# Nanobody recognition of a macadamia MATH domain protein

The target is MATH domain and coiled-coil domain-containing protein At3g58410-like, from Macadamia integrifolia.

Target sequence: MTAGAISCNHIWKIEKFSELVKEFHSSEVFTAGDHKWRVNIWPKGNREEKGKSLSLFLELNDLTTLLPGRGVYVEAQLRVVDQVNGKHVERKFTVWFNDSIKTWGWGNFLSLNSLINQSKGYLVKDVCIIEAHLQLIGAIEKLGQKLE

Starting nanobody, numbered sequentially like the target: QVQLVESGGGVVQTGDSLMLSCTVSGHTSNLYEMGWFRQTPRKQREFVAAIIIKDGVRIYGNSVKGRFTVSRDNAKNMVYLRMNSLKPEDTAVYFCAVQPIYAIGEDEYDLTRYWGQGTQVTVSS

Modelled complex:
Amino acid sequence: MTAGAISCNHIWKIEKFSELVKEFHSSEVFTAGDHKWRVNIWPKGNREEKGKSLSLFLELNDLTTLLPGRGVYVEAQLRVVDQVNGKHVERKFTVWFNDSIKTWGWGNFLSLNSLINQSKGYLVKDVCIIEAHLQLIGAIEKLGQKLE
Amino acid sequence: QVQLVESGGGVVQTGDSLMLSCTVSGHTSNLYEMGWFRQTPRKQREFVAAIIIKDGVRIYGNSVKGRFTVSRDNAKNMVYLRMNSLKPEDTAVYFCAVQPIYAIGEDEYDLTRYWGQGTQVTVSS
């Protein structure tokens, strides 16, 4: 059976956002298709974005290693919700995830200046809401299978 | 750093075939994926087809499976889209796209996608 499109919308409500002290934090693991996923957030930036931006990445978090040559082709949208005006920050990407490439996202997802601007609605009562919408386009489970 | 130039678009009739080409130049030694997307004015950009370079895997969007074929020239960093049995709903601007791969840290990669300017395909009834 050819896998059809699989979609998932995962919502991560982060309360007491200002009290996050670790450099990065992970959502609960969620399932889309036959795979496990989570979202990773750097509230104050990853790498060169430290002190500049909120960073947000999607991670393929399967406990079982994918065999070489296997993977999943994913169209994903990550979102920081504007809880006041509905003008969300959204970034969309398409990536072949596999045993070597398990994460992708944006180091500069949302500037810290915009994040803390109360008129923009990304933090309301110290709550930040993250959404991940995934659409799985295809997966290859056999090593070395050629497509013609 | 990467330049993409599409060609081959045009006006055709329902049932016709068309082949799009894309020349990828610049720093091309580390390509992860080459492929095609399309967009109409009132819709979000839609995935069409891609080749995963290392694995040779070809992936197609559901609306084009069985009608479209993506291929590349192994030596010249060109990617092609052969479109058969064209329908009016295939009318769109078609974008060539590539993902280079660069290590940016331990087990971290930059897969930023680069886009061409697009070529119009119009399929008449």

All structures are computed, and each outcome comes from comparing predicted interfaces, not from measurement.

## D to Q at position 55 and R to P at position 113

In the binder, D55 of CDR2 hydrogen-bonds to target W96, and R113 of CDR3 to the backbone of target T94. The variant scores far below the starting design and yields no reliable pose. Proline cannot replace arginine's hydrogen bond, but either edit could be responsible.

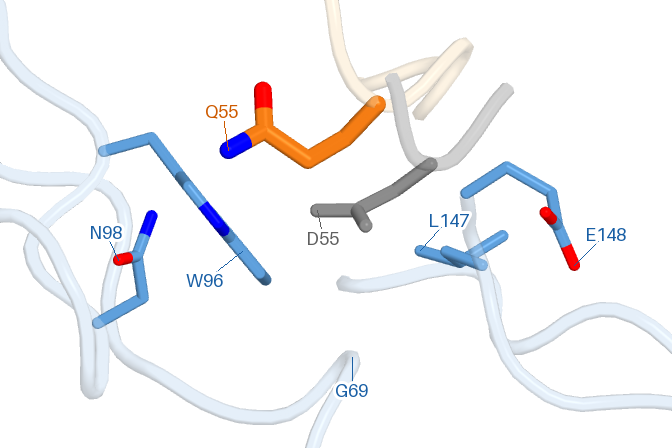
D to Q at position 55 near target W96 and N98, with the old side chain gray, the new one orange and target residues blue. The close-ups each come from a single predicted structure, whose polar contacts are dashed; the description keeps to bonds found in a majority of the models.

## D to E at position 110

D110 in CDR3 only grazes target W104. This variant outperforms the start in silico and becomes the best design so far.

E110 merely brushes target W104 and G105, but the pose shifts. Binder Y32 and Q99 now pack on target W104, and binder I101 on the target's own I101. Both links to target R47 disappear, as does the hydrogen bond from binder Q99 to target T94. The benefit probably comes from the new seating on nonpolar surface.

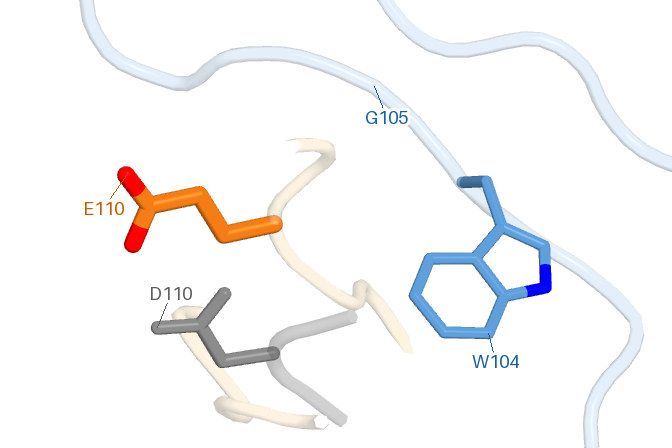
D to E at position 110, beside target W104 and G105.

## I to W at position 52

I52 in CDR2 packs against target W96. With tryptophan, the design is far inferior by the score to the best design so far, and no dependable pose emerges. The large indole may not fit the space isoleucine fills.

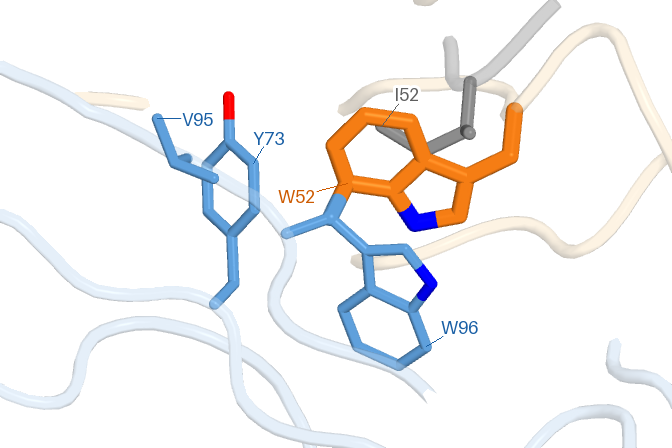
I to W at position 52, with target Y73, V95 and W96.

## D to S at position 55

In the current pose, binder D55 lightly touches target W96, N98 and K142. Serine scores far below it.

S55 retains only a faint contact with W96. Binder Q99 trades packing on target W104 for its earlier hydrogen bond, while binder E108 loses target F57 and binder Y109 loses its backbone bond to target T103. Aspartate may help seat the whole binder, though its slight contacts do not explain so large a drop.

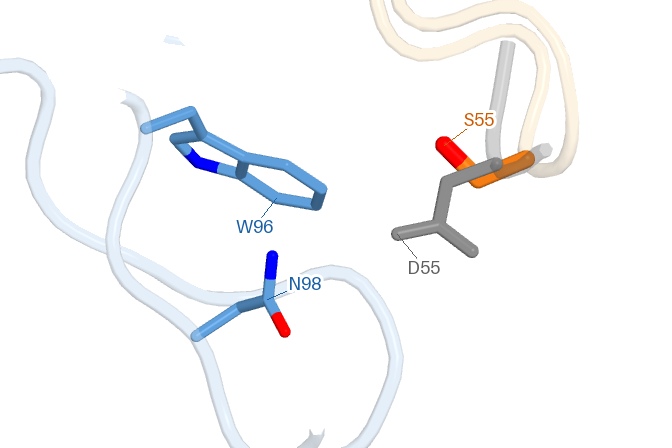
D to S at position 55, near target W96 and N98.

## G to E at position 105

Binder G105, in CDR3, skims the target loop residues N46 and R47. The variant underperforms in silico by a wide margin.

E105 hardly reaches R47, although binder I104 now packs there. The loop may need glycine's small size or backbone freedom.

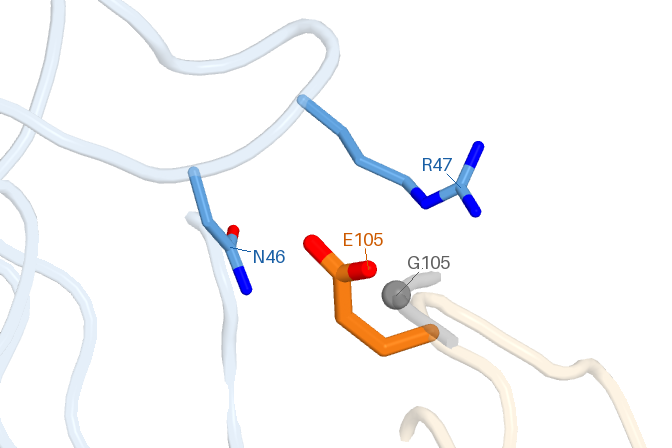
G to E at position 105, facing target N46 and R47.

## E to F at position 33 and D to L at position 55

E33 in CDR1 hydrogen-bonds to and packs on target Y73, while binder D55 lies loosely by target W96, N98 and K142. The pair scores far below the best design so far, with no trustworthy pose. Both edits replace a carboxylate with a hydrophobic group, and their effects cannot be separated.

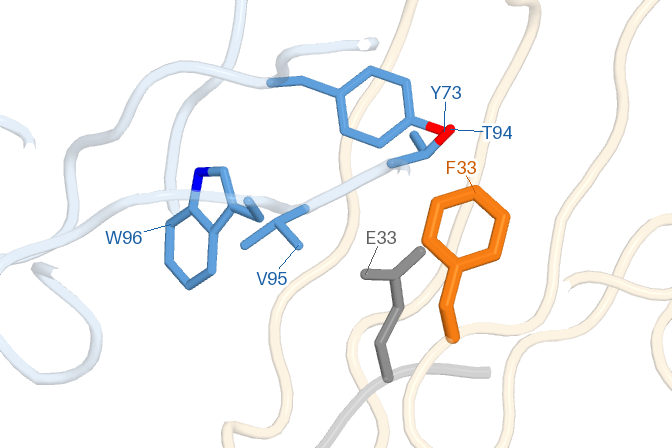
E to F at position 33, with target Y73, T94, V95 and W96.

## G to D at position 105

The binder glycine beside target N46 and R47 now becomes aspartate. By the score, the result is far inferior.

D105 packs on R47 and forms a salt bridge with it, and binder E110 gains a hydrogen bond to the backbone of target G107. Both acids thus fare badly, with or without an ion pair, which suggests that losing glycine costs more than charge pairing repays.

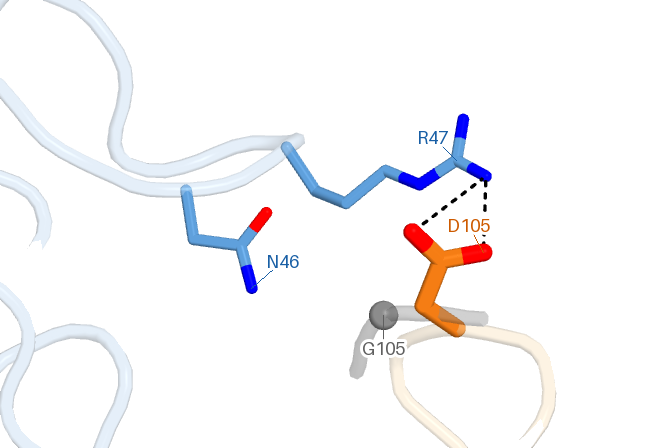
G to D at position 105, next to target N46 and R47.

## Y to E at position 109

Y109 in CDR3 packs on target I101 and W104 and makes backbone hydrogen bonds with target T103 and G105. The glutamate variant greatly underperforms in silico.

E109 only grazes W104, and the pose shifts, taking binder Y32 away from target W96, N98 and I101. New packing on target G138 and A139 does not compensate. The aromatic ring probably anchors CDR3 on a nonpolar patch that suits a carboxylate poorly.

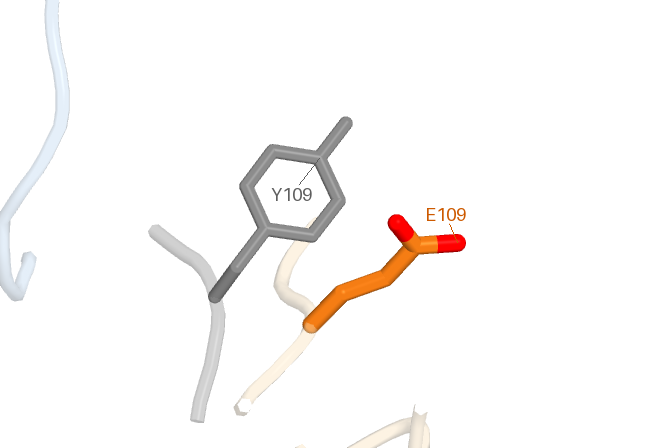
Y to E at position 109, with the old binder laid onto the new pose and no target residue near enough to draw.

## R to K at position 58 and I to G at position 101

R58 in CDR2 packs on target E141 and pairs with its backbone, while I101 in CDR3 packs on target I101. Together the edits score far below the best design so far.

K58 makes only glancing contacts with target A139, I140 and E141, and G101 makes no steady one. Binder L111 also loses its packing on target V95 and its hydrogen bond to target W106. Both loops appear to loosen, so neither edit can be singled out.

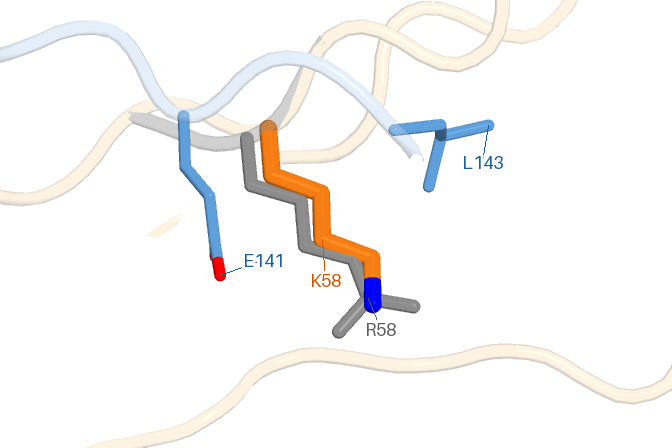
R to K at position 58, with target E141 and L143.

## I to W at position 101 and G to R at position 105

Binder I101 rests on target I101, and binder G105 brushes target N46 and R47. This combination is inferior by the score.

The pose shifts and R105 forms a salt bridge with target E48, but W101 finds no stable contact and binder Y32 leaves target W96, N98 and I101. An ion pair again seems insufficient, though either edit might cause the displacement.

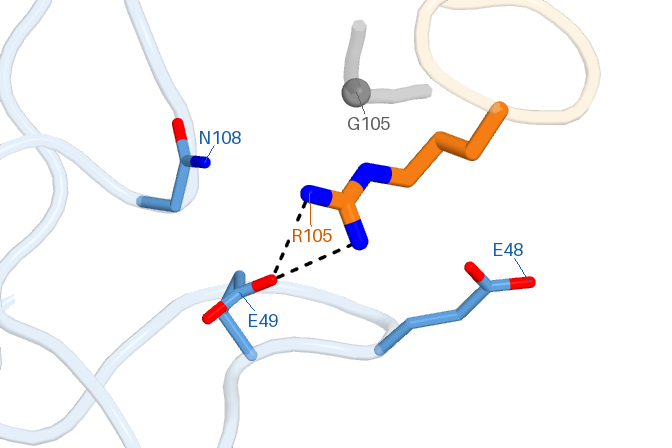
G to R at position 105, with the old binder laid onto the new pose, near target E48, E49 and N108.

## I to L at position 101 and I to V at position 104

In CDR3, I101 packs on target I101, and I104 on target F57 and W106. The variant scores above the best design so far, and both edits are carried forward.

L101 reaches target W104 as well as I101. V104 gives up W106 but keeps F57, and its backbone hydrogen-bonds to target N46. These modest changes in aliphatic shape probably improve the fit, although the credit cannot be divided.

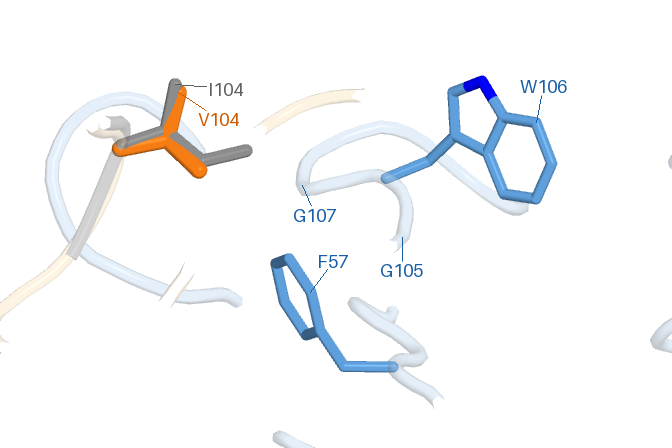
I to V at position 104, with target F57, G105, W106 and G107.

## L to P at position 111

L111 in CDR3 packs on target F93, V95, W104, G105 and W106, and its backbone hydrogen-bonds to the last two. Proline is superior by the score and joins the best design so far.

P111 keeps this packing but neither hydrogen bond. Binder E110 now packs on target W106, and binder Q99 exchanges packing on target W104 for a bond to the T94 backbone, while binder F37 loses T94. Proline's ring may stiffen the loop while still fitting the aromatic surface.

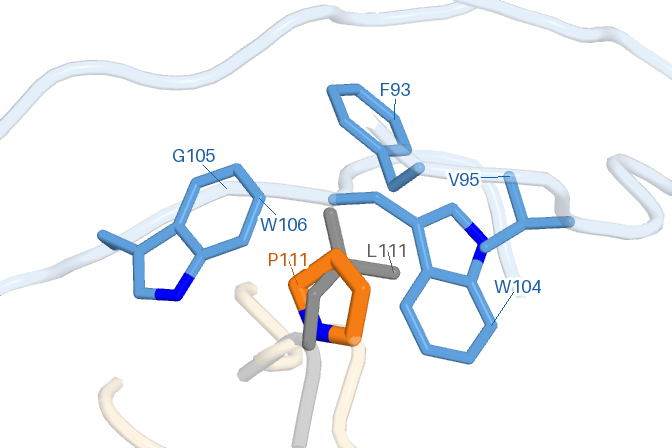
L to P at position 111, against target F93, V95, W104, G105 and W106.

## R to Y at position 113

Binder R113 hydrogen-bonds to the backbone of target T94. The tyrosine variant underperforms in silico.

Y113 keeps that bond and adds another to target Y73, and binder Q99 regains packing on target W104. These contacts do not account for the decline.

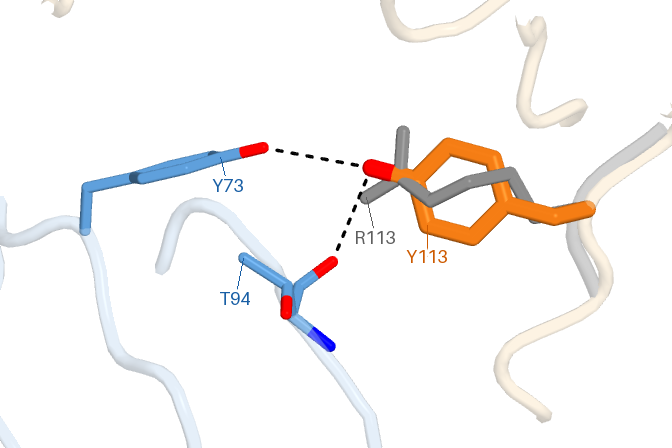
R to Y at position 113, near target Y73 and T94.

## G to L at position 56

G56 in CDR2 has only slight contact with target L143. Leucine scores about level with it and is not carried forward.

L56 packs on L143 and pairs with its backbone, while binder D55 hydrogen-bonds to and packs on target W96. There is room for a side chain here, but filling it brings no clear predicted benefit.

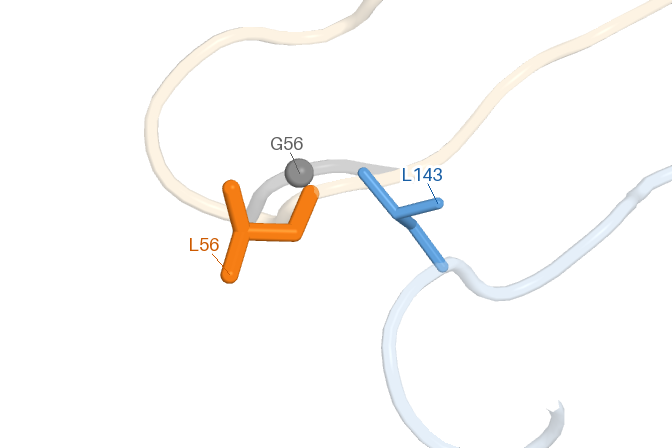
G to L at position 56, beside target L143.

## Q to D at position 99 and P to R at position 111

In CDR3, Q99 hydrogen-bonds to the backbone of target T94, and P111 sits on the aromatic patch around target F93, W104 and W106. The variant is far inferior by the score and has no credible pose. Aspartate lacks glutamine's side-chain donor, and arginine brings charge to a nonpolar site, so either could disrupt the fit.

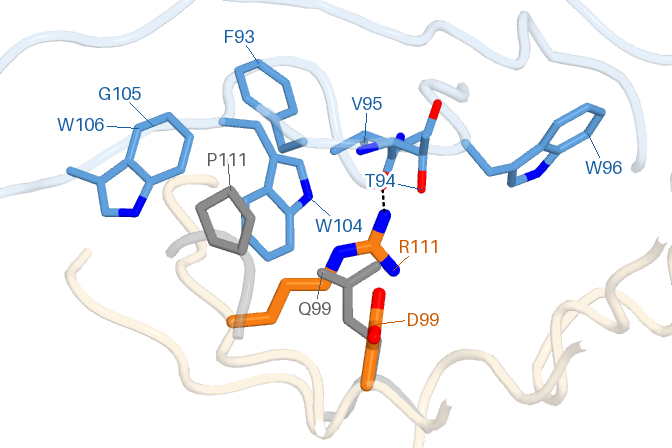
P to R at position 111 and Q to D at position 99, with target F93 through W96 and W104 through W106.

## I to A at position 59 and P to S at position 111

I59 in CDR2 packs on target Y73, W96 and G138, and binder P111 covers target F93, V95 and W104 through W106. The pair scores far below the best design so far.

A59 retains only Y73. S111 hydrogen-bonds to target W104 and G105 but loses F93 and V95. Binder Y32 also stops packing on target W96, and binder R113 loses its bond to target T94. Reduced hydrophobic coverage at either or both sites likely outweighs the added hydrogen bonds.

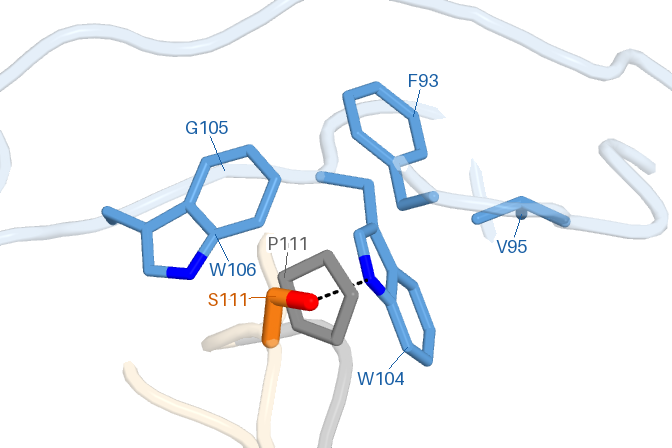
P to S at position 111, with target F93, V95, W104, G105 and W106.

## What the target wants from a binder

The best design overall carries four CDR3 edits: I to L at position 101, I to V at position 104, D to E at position 110 and L to P at position 111. It scores far above the start, with a confidently predicted interface.

Final sequence: QVQLVESGGGVVQTGDSLMLSCTVSGHTSNLYEMGWFRQTPRKQREFVAAIIIKDGVRIYGNSVKGRFTVSRDNAKNMVYLRMNSLKPEDTAVYFCAVQPLYAVGEDEYEPTRYWGQGTQVTVSS

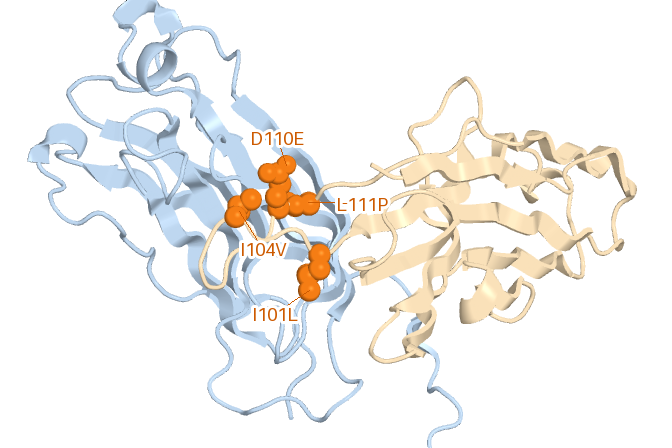
The final complex, with the target pale blue, the binder pale orange and side chains that differ from the start as orange spheres.

The predictions favor close nonpolar packing on the target's aromatic strands. Binder Y32, L101 and Y109 cover target I101 and W104, P111 fits among target F93, V95, W104 and W106, and V104 meets target F57. Aliphatic binder residues I52, V57 and I59 surround target W96, while binder E33 and F47 engage target Y73.

Hydrogen bonds complete the modelled fit, from binder Q99 and R113 to the target's T94 backbone, and between the backbones of binder R58, Y60 and Y109 and the target's strands. The predictions also favor glutamate at binder position 110 and keeping D55 and G105. They argue against bulk at 52, an acid at 109, and giving up glycine at 105 for a salt bridge. Extra contacts alone do not ensure a better predicted interface.